Client: What chemical problem does this site on a bacterial esterase pose for a nanobody?

Consultant: It mixes greasy and polar groups. Strands display an isoleucine among histidine, tyrosine and glutamine side chains, while nearby loops and a helix add an aspartate and more histidines. A binder has to cover the nonpolar parts without stranding hydrogen-bonding groups. Every structure and change in binding here is computed, not measured.

Client: The target sequence is: MTAYHHLVQYYETDRMGITHHSNYIRWMEEARVHFLAEIGWPYDKLEEAGIISPVTAVHCIYLATSTFADTISISVEVEKVKAARLTLSYQMINQKGKTVCQAQSEHSFLTLENRFVNLKKNFPDFYDKLAALSQ

The starting nanobody is: EVQLAESGGGLVEPGGSLRLSCAASGRITSDDVLGWGRQAPGKQRELVATINGNGFSGYVDSVKGRFTISRDNAKNTVYLQMNSLKPEDTAVYYCNAMEETSHGYEPTSWGQGTQVTVSS

Numbering runs sequentially along each chain, with no antibody scheme. Replacements are always in the binder, and each mutant is built on the current lead and compared with it.

Take G58S+Y59R in CDR2. G58 grazes the target's I61, L63 and Q102, and the backbone of Y59 hydrogen-bonds to Q102. Is this a stronger binder or a weaker one?

Consultant: A much weaker one, by prediction, with no reliable pose. Arginine retains the backbone groups, so the trouble may be its charge or a lack of room for serine.

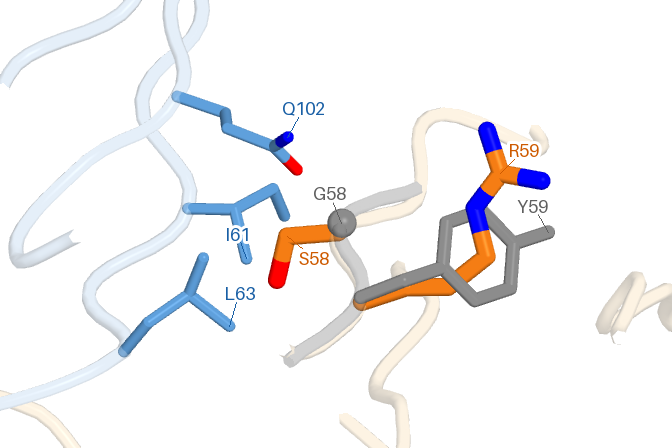
G58S+Y59R overlaid on the earlier pose near target I61, L63 and Q102, with old side chains gray, new ones orange and target residues blue. These views use one predicted model apiece and draw its polar contacts as dashes; the discussion ignores those that don't recur across predictions.

Client: Next is Y59F+E100N+G104T. In CDR3, E100 hydrogen-bonds to and rests on the target's H21, while G104 skims H21 and Y62. Would you expect this to help engagement?

Consultant: No, it should hinder it badly, and no dependable pose emerges. Asparagine may fall short of H21, or threonine may strain a loop that needs glycine.

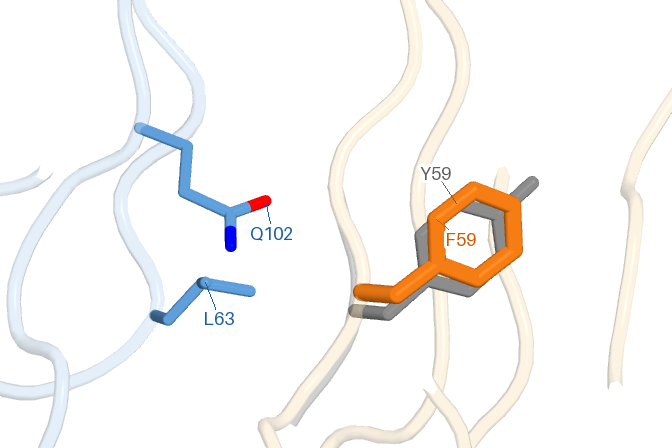
Y59F beside target L63 and Q102.

Client: In N54Q+G104S+Y105F, the original N54 lies against the target's H59. Y105 packs on I61 and Y62 and hydrogen-bonds to the backbone of C60. Does affinity rise or fall?

Consultant: Predicted affinity falls steeply, leaving no settled pose. Phenylalanine lacks the hydroxyl for that bond, though glycine 104 is again replaced, so the cause stays open.

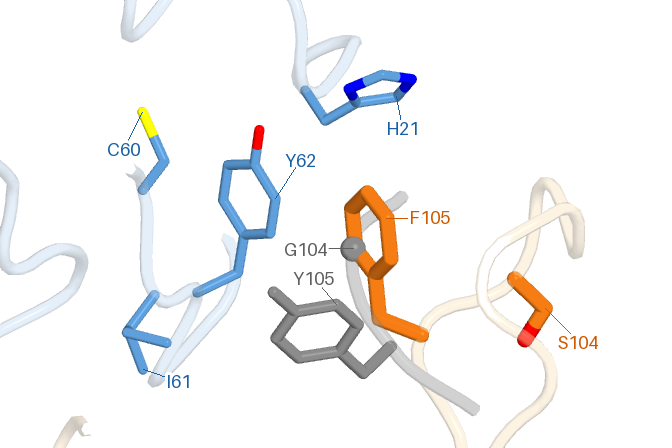
Y105F and G104S overlaid on the earlier pose near target H21, C60, I61 and Y62.

Client: S102E+Y105H changes the same tyrosine, plus S102, which touches the target's H20 and pairs backbones with H21. Is it predicted to be the better binder?

Consultant: No, far worse, with no convincing placement. Glutamate would bring negative charge near the target's D14, and histidine has less reach than tyrosine. Either could hurt.

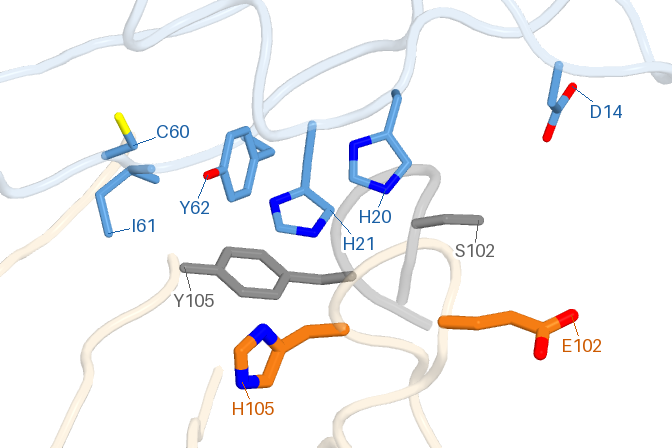
Y105H and S102E overlaid on the earlier pose near target D14, H20, H21, I61 and Y62.

Client: Consider V33P+N52L. V33 in CDR1 has no steady target contact, and N52 in CDR2 only brushes H59 and I61. Stronger or weaker?

Consultant: Stronger in the model, so this becomes the current lead. L52 packs on the target's I61, and the binder's N54 now hydrogen-bonds to H59 instead of packing there. Leucine plausibly suits isoleucine better than an amide does. P33 makes no steady contact but might stiffen its loop, so the credit cannot be divided.

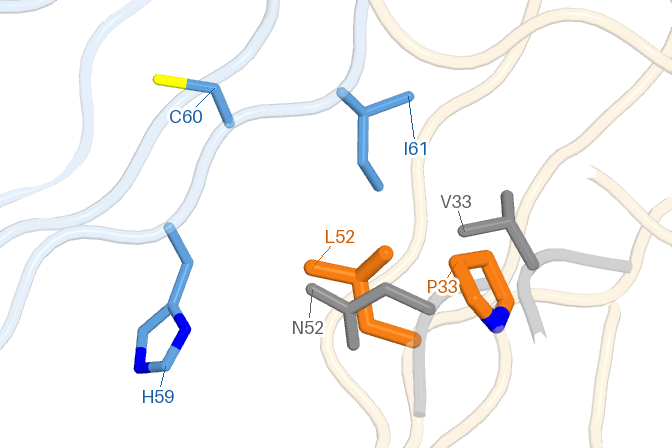
N52L and V33P with target H59, C60 and I61.

Client: Y59G+S102G alters two residues that hydrogen-bond through their backbones, to the target's Q102 and H21 respectively. Should that help?

Consultant: No, it should hinder binding severely, and the pose becomes uncertain. Glycine can form those bonds, but its flexibility may make them costlier to hold.

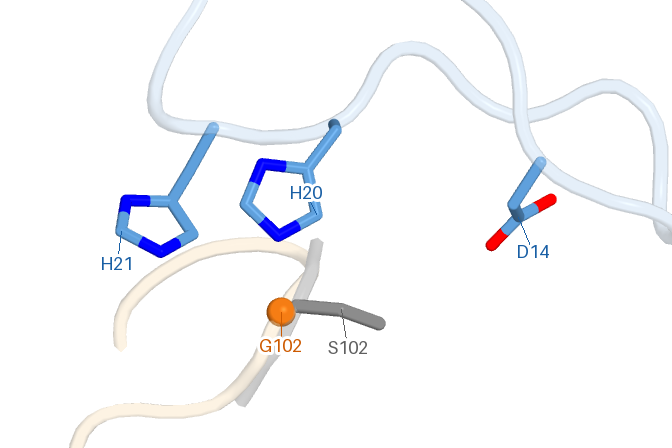
S102G near target D14, H20 and H21.

Client: What about T50S+F56P in CDR2? T50 rests on the target's I61, and F56 spreads across H59, I61, Q102, A103 and Q104. Is affinity gained or lost?

Consultant: The prediction is a heavy loss, without a trustworthy pose. Proline cannot cover what the aromatic ring does and may distort the loop, while serine gives up a methyl beside I61.

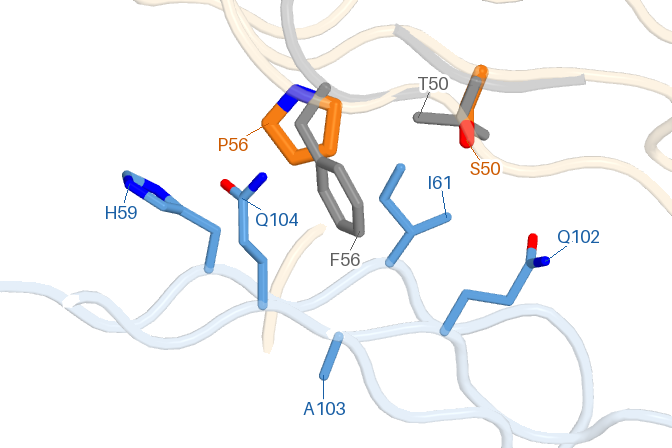
F56P and T50S overlaid on the earlier pose near target H59, I61 and Q102 to Q104.

Client: F56H+G58M puts another ring on that patch and replaces the glycine that grazes the target's I61, L63 and Q102. Is it predicted to be better?

Consultant: No, much worse, and the binder finds no clear position. Histidine is smaller and more polar than phenylalanine, and methionine may crowd the space left by glycine.

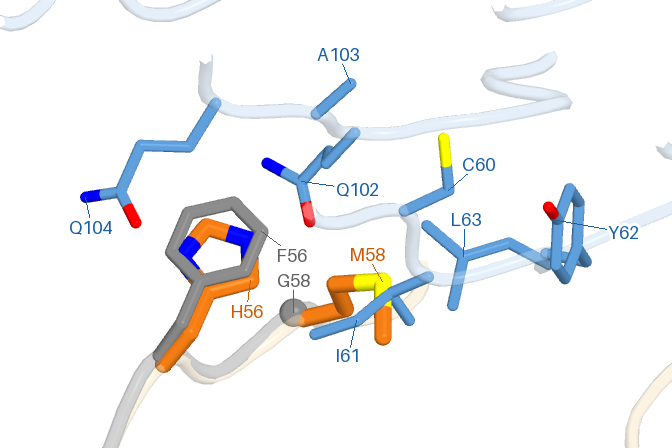
F56H and G58M overlaid on the earlier pose near target I61, L63 and Q102 to Q104.

Client: T50D+E100Q changes the threonine on the target's I61 and the glutamate hydrogen-bonded to H21. Which describes it, stronger or weaker?

Consultant: Far weaker, as computed, with no reliable pose. Glutamine can still hydrogen-bond, so I suspect the aspartate, which is costly to bury against isoleucine. This pair doesn't prove that.

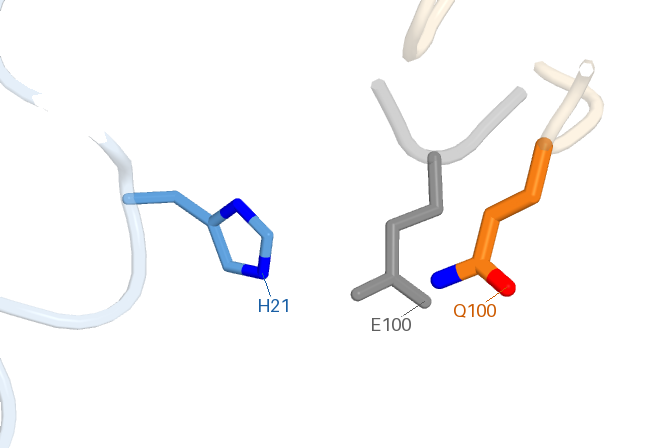
E100Q overlaid on the earlier pose beside target H21.

Client: F56Y+Y59S changes the ring on the strand patch and the residue whose backbone bonds to the target's Q102. Would you expect it to help?

Consultant: Yes, it should help, and it becomes the current lead. Y56 keeps the ring's packing and adds hydrogen bonds to the target's Q102 and the backbone of A103. S59 only skims L63 and Q102, while the binder's S57 takes over the backbone bond to Q102. The new hydroxyl on the ring is a plausible reason, though its effect isn't isolated.

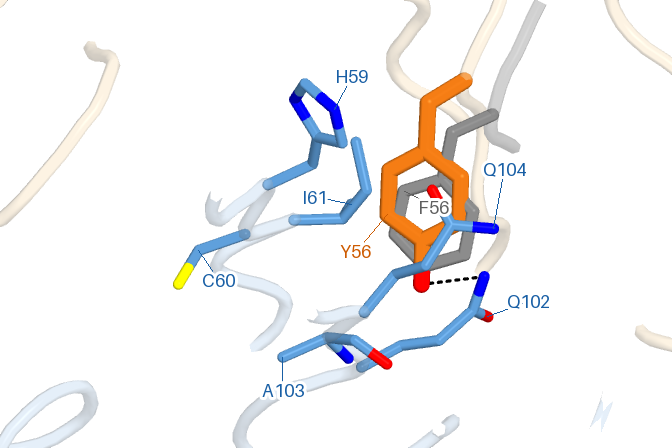
F56Y with target H59, I61, Q102, A103 and Q104.

Client: S102R comes alone. The serine packs on the target's H20 and shares a backbone hydrogen bond with H21. Does affinity go up or down?

Consultant: Predicted affinity goes up, and the current lead takes on R102. Both contacts persist and no new one appears, so contacts don't explain the gain. Attraction to the target's nearby D14 is possible, and would fit the poor showing of the glutamate mutant.

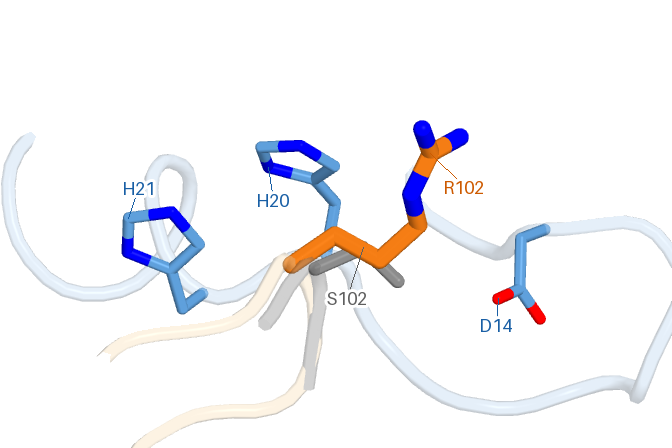
S102R with target D14, H20 and H21.

Client: Now D32T+S57A+E100L. D32 in CDR1 has no steady contact, S57 makes that backbone bond to the target's Q102, and E100 now just packs on H21. Is it predicted to be better?

Consultant: No, far worse, with no dependable pose. Alanine could keep the bond and leucine the packing, so the contacts offer no clear explanation.

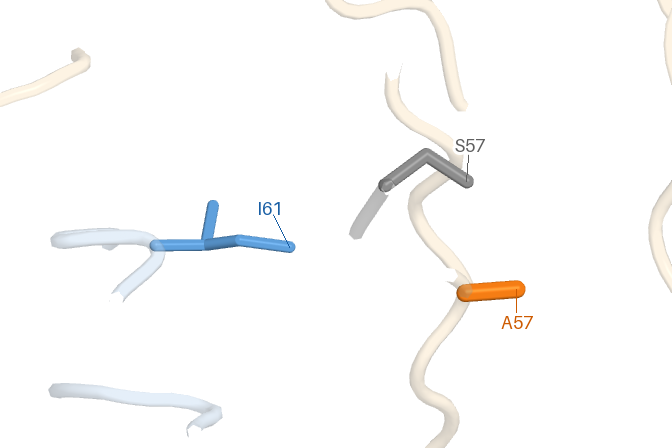
S57A near target I61.

Client: T50R+S57A pairs the same alanine with a change to the threonine on the target's I61. Stronger or weaker?

Consultant: Much weaker in the model, again without a settled pose. Arginine may be hard to fit here, or serine 57 may support the shape of CDR2.

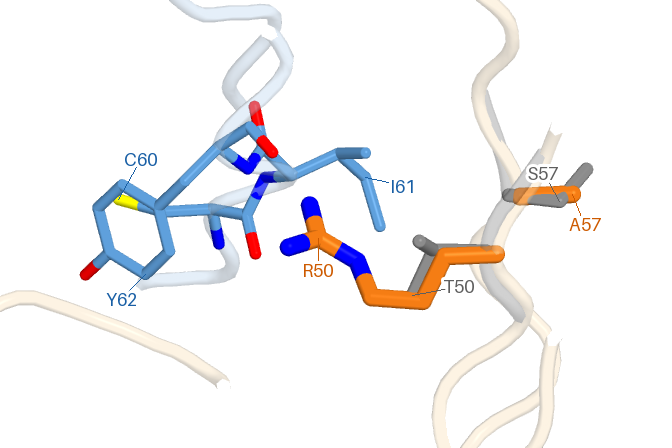
T50R and S57A overlaid on the earlier pose near target C60, I61 and Y62.

Client: In T50I+Y56V+Y105I, the outgoing T50 touches the target's I61, Y56 packs and hydrogen-bonds across the strands, and Y105 now packs only on Y62. Should this aid engagement?

Consultant: No, it should hinder it greatly. I50 still meets I61, but V56 reaches only H59 and I61, and I105 hardly touches Y62. The binder's S57 loses its bond to Q102, and E100 its packing on H21. Short branched side chains apparently cannot stand in for the tyrosines.

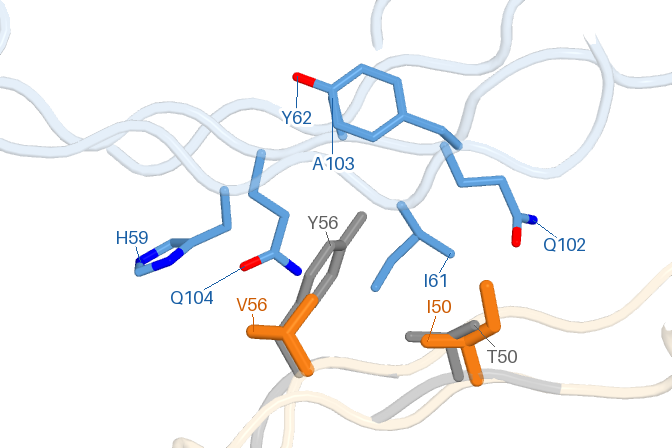
Y56V and T50I with target H59, I61, Y62 and Q102 to Q104.

Client: And T50R by itself, replacing that contact with the target's I61? Gain or loss?

Consultant: A large predicted loss, with no convincing pose. Arginine alone is enough to do the damage in the current lead, perhaps because its long, charged side chain lacks room among its present neighbours.

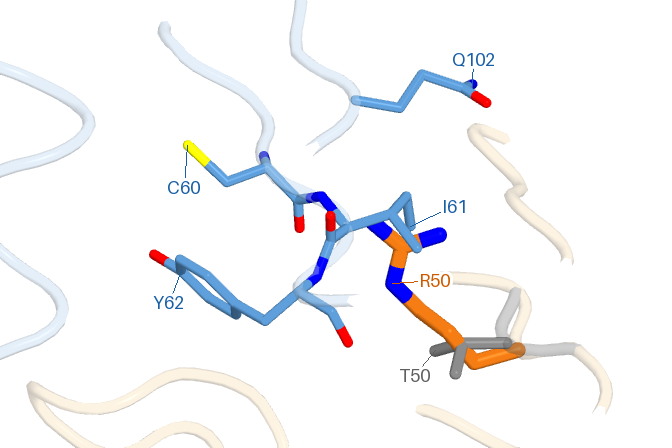
T50R overlaid on the earlier pose near target C60, I61, Y62 and Q102.

Client: L52E+E100L+Y105M replaces residues packing on the target's I61, H21 and Y62, respectively. Is this predicted to be the better binder?

Consultant: No, far worse. E52 hydrogen-bonds to H59 but gives up I61, L100 keeps the H21 contact, and M105 only brushes Y62. One new polar bond probably cannot repay the lost packing.

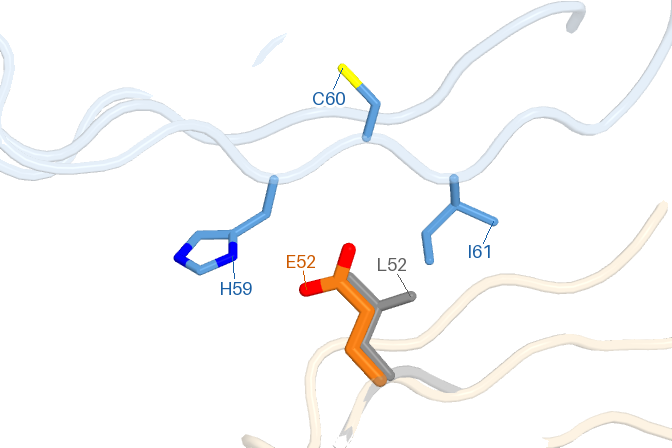
L52E with target H59, C60 and I61.

Client: Take T50R+M98A+E100L. T50 sits on the target's I61, E100 sits on H21, and M98 in CDR3 has no steady target contact. Stronger or weaker?

Consultant: Stronger, by prediction, making it the current lead. R50 packs on I61, L100 packs on H21, and the binder's Y56 adds contact with C60. A98 has no steady contact either. Since T50R hurts alone, its effect depends on its companions. Trimming methionine may make room for arginine, or leucine may reshape CDR3, but the contacts don't settle it.

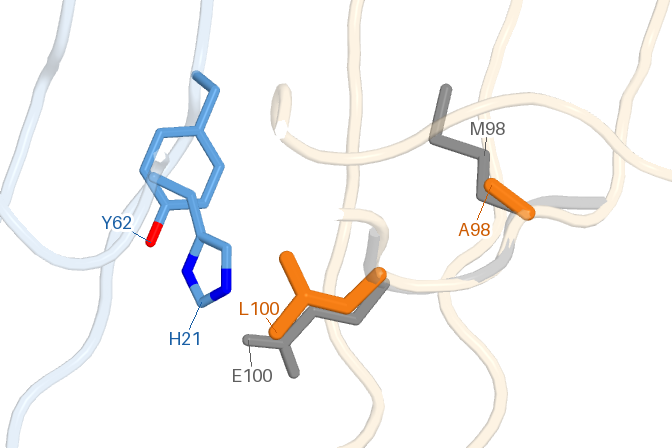
E100L and M98A with target H21 and Y62.

Client: L100M+T101N changes the leucine on the target's H21 and a threonine that barely reaches it. Would you expect that to help?

Consultant: No, predicted engagement seems unaffected, so the current lead stays. M100 touches both H21 and Y62, N101 still only grazes H21, and the binder's Y56 loses C60. The gain and loss may cancel.

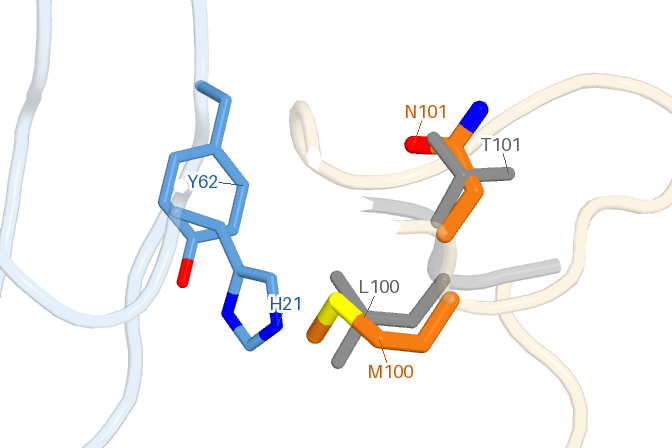
L100M and T101N with target H21 and Y62.

Client: Which design is best overall?

Consultant: The one carrying V33P+T50R+N52L+F56Y+Y59S+M98A+E100L+S102R. It is predicted to bind far better than the start, with a confidently modelled interface in which R102 forms a salt bridge to the target's D14.

Its sequence is: EVQLAESGGGLVEPGGSLRLSCAASGRITSDDPLGWGRQAPGKQRELVARILGNGYSGSVDSVKGRFTISRDNAKNTVYLQMNSLKPEDTAVYYCNAAELTRHGYEPTSWGQGTQVTVSS

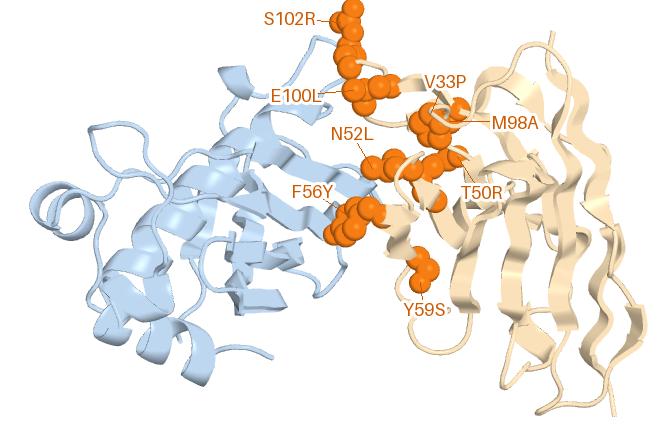
The final complex, with the target pale blue, the binder pale orange and side chains that differ from the start as orange spheres.

Client: So what does this target want from a binder?

Consultant: On the strands, the predictions favor leucine at binder position 52 against the target's I61, and tyrosine at 56, packing broadly and hydrogen-bonding to Q102 and A103. The binder's N54 bonds to H59, and the backbone of S57 to Q102. From the framework, L47 covers the target's L63 and D61 bonds to T99, though neither is varied.

In CDR3, they favor arginine at 102 near the target's D14, leucine or methionine at 100 on H21, and tyrosine at 105 on Y62. The binder's unchanged H103 meets D14, M16 and I18.

They argue against shrinking either tyrosine, placing acids at 50, 52 or 102, and replacing glycines 58 and 104, although all that evidence comes from combined replacements. Arginine at 50 is favored only alongside A98 and L100, so avoid carrying it over alone.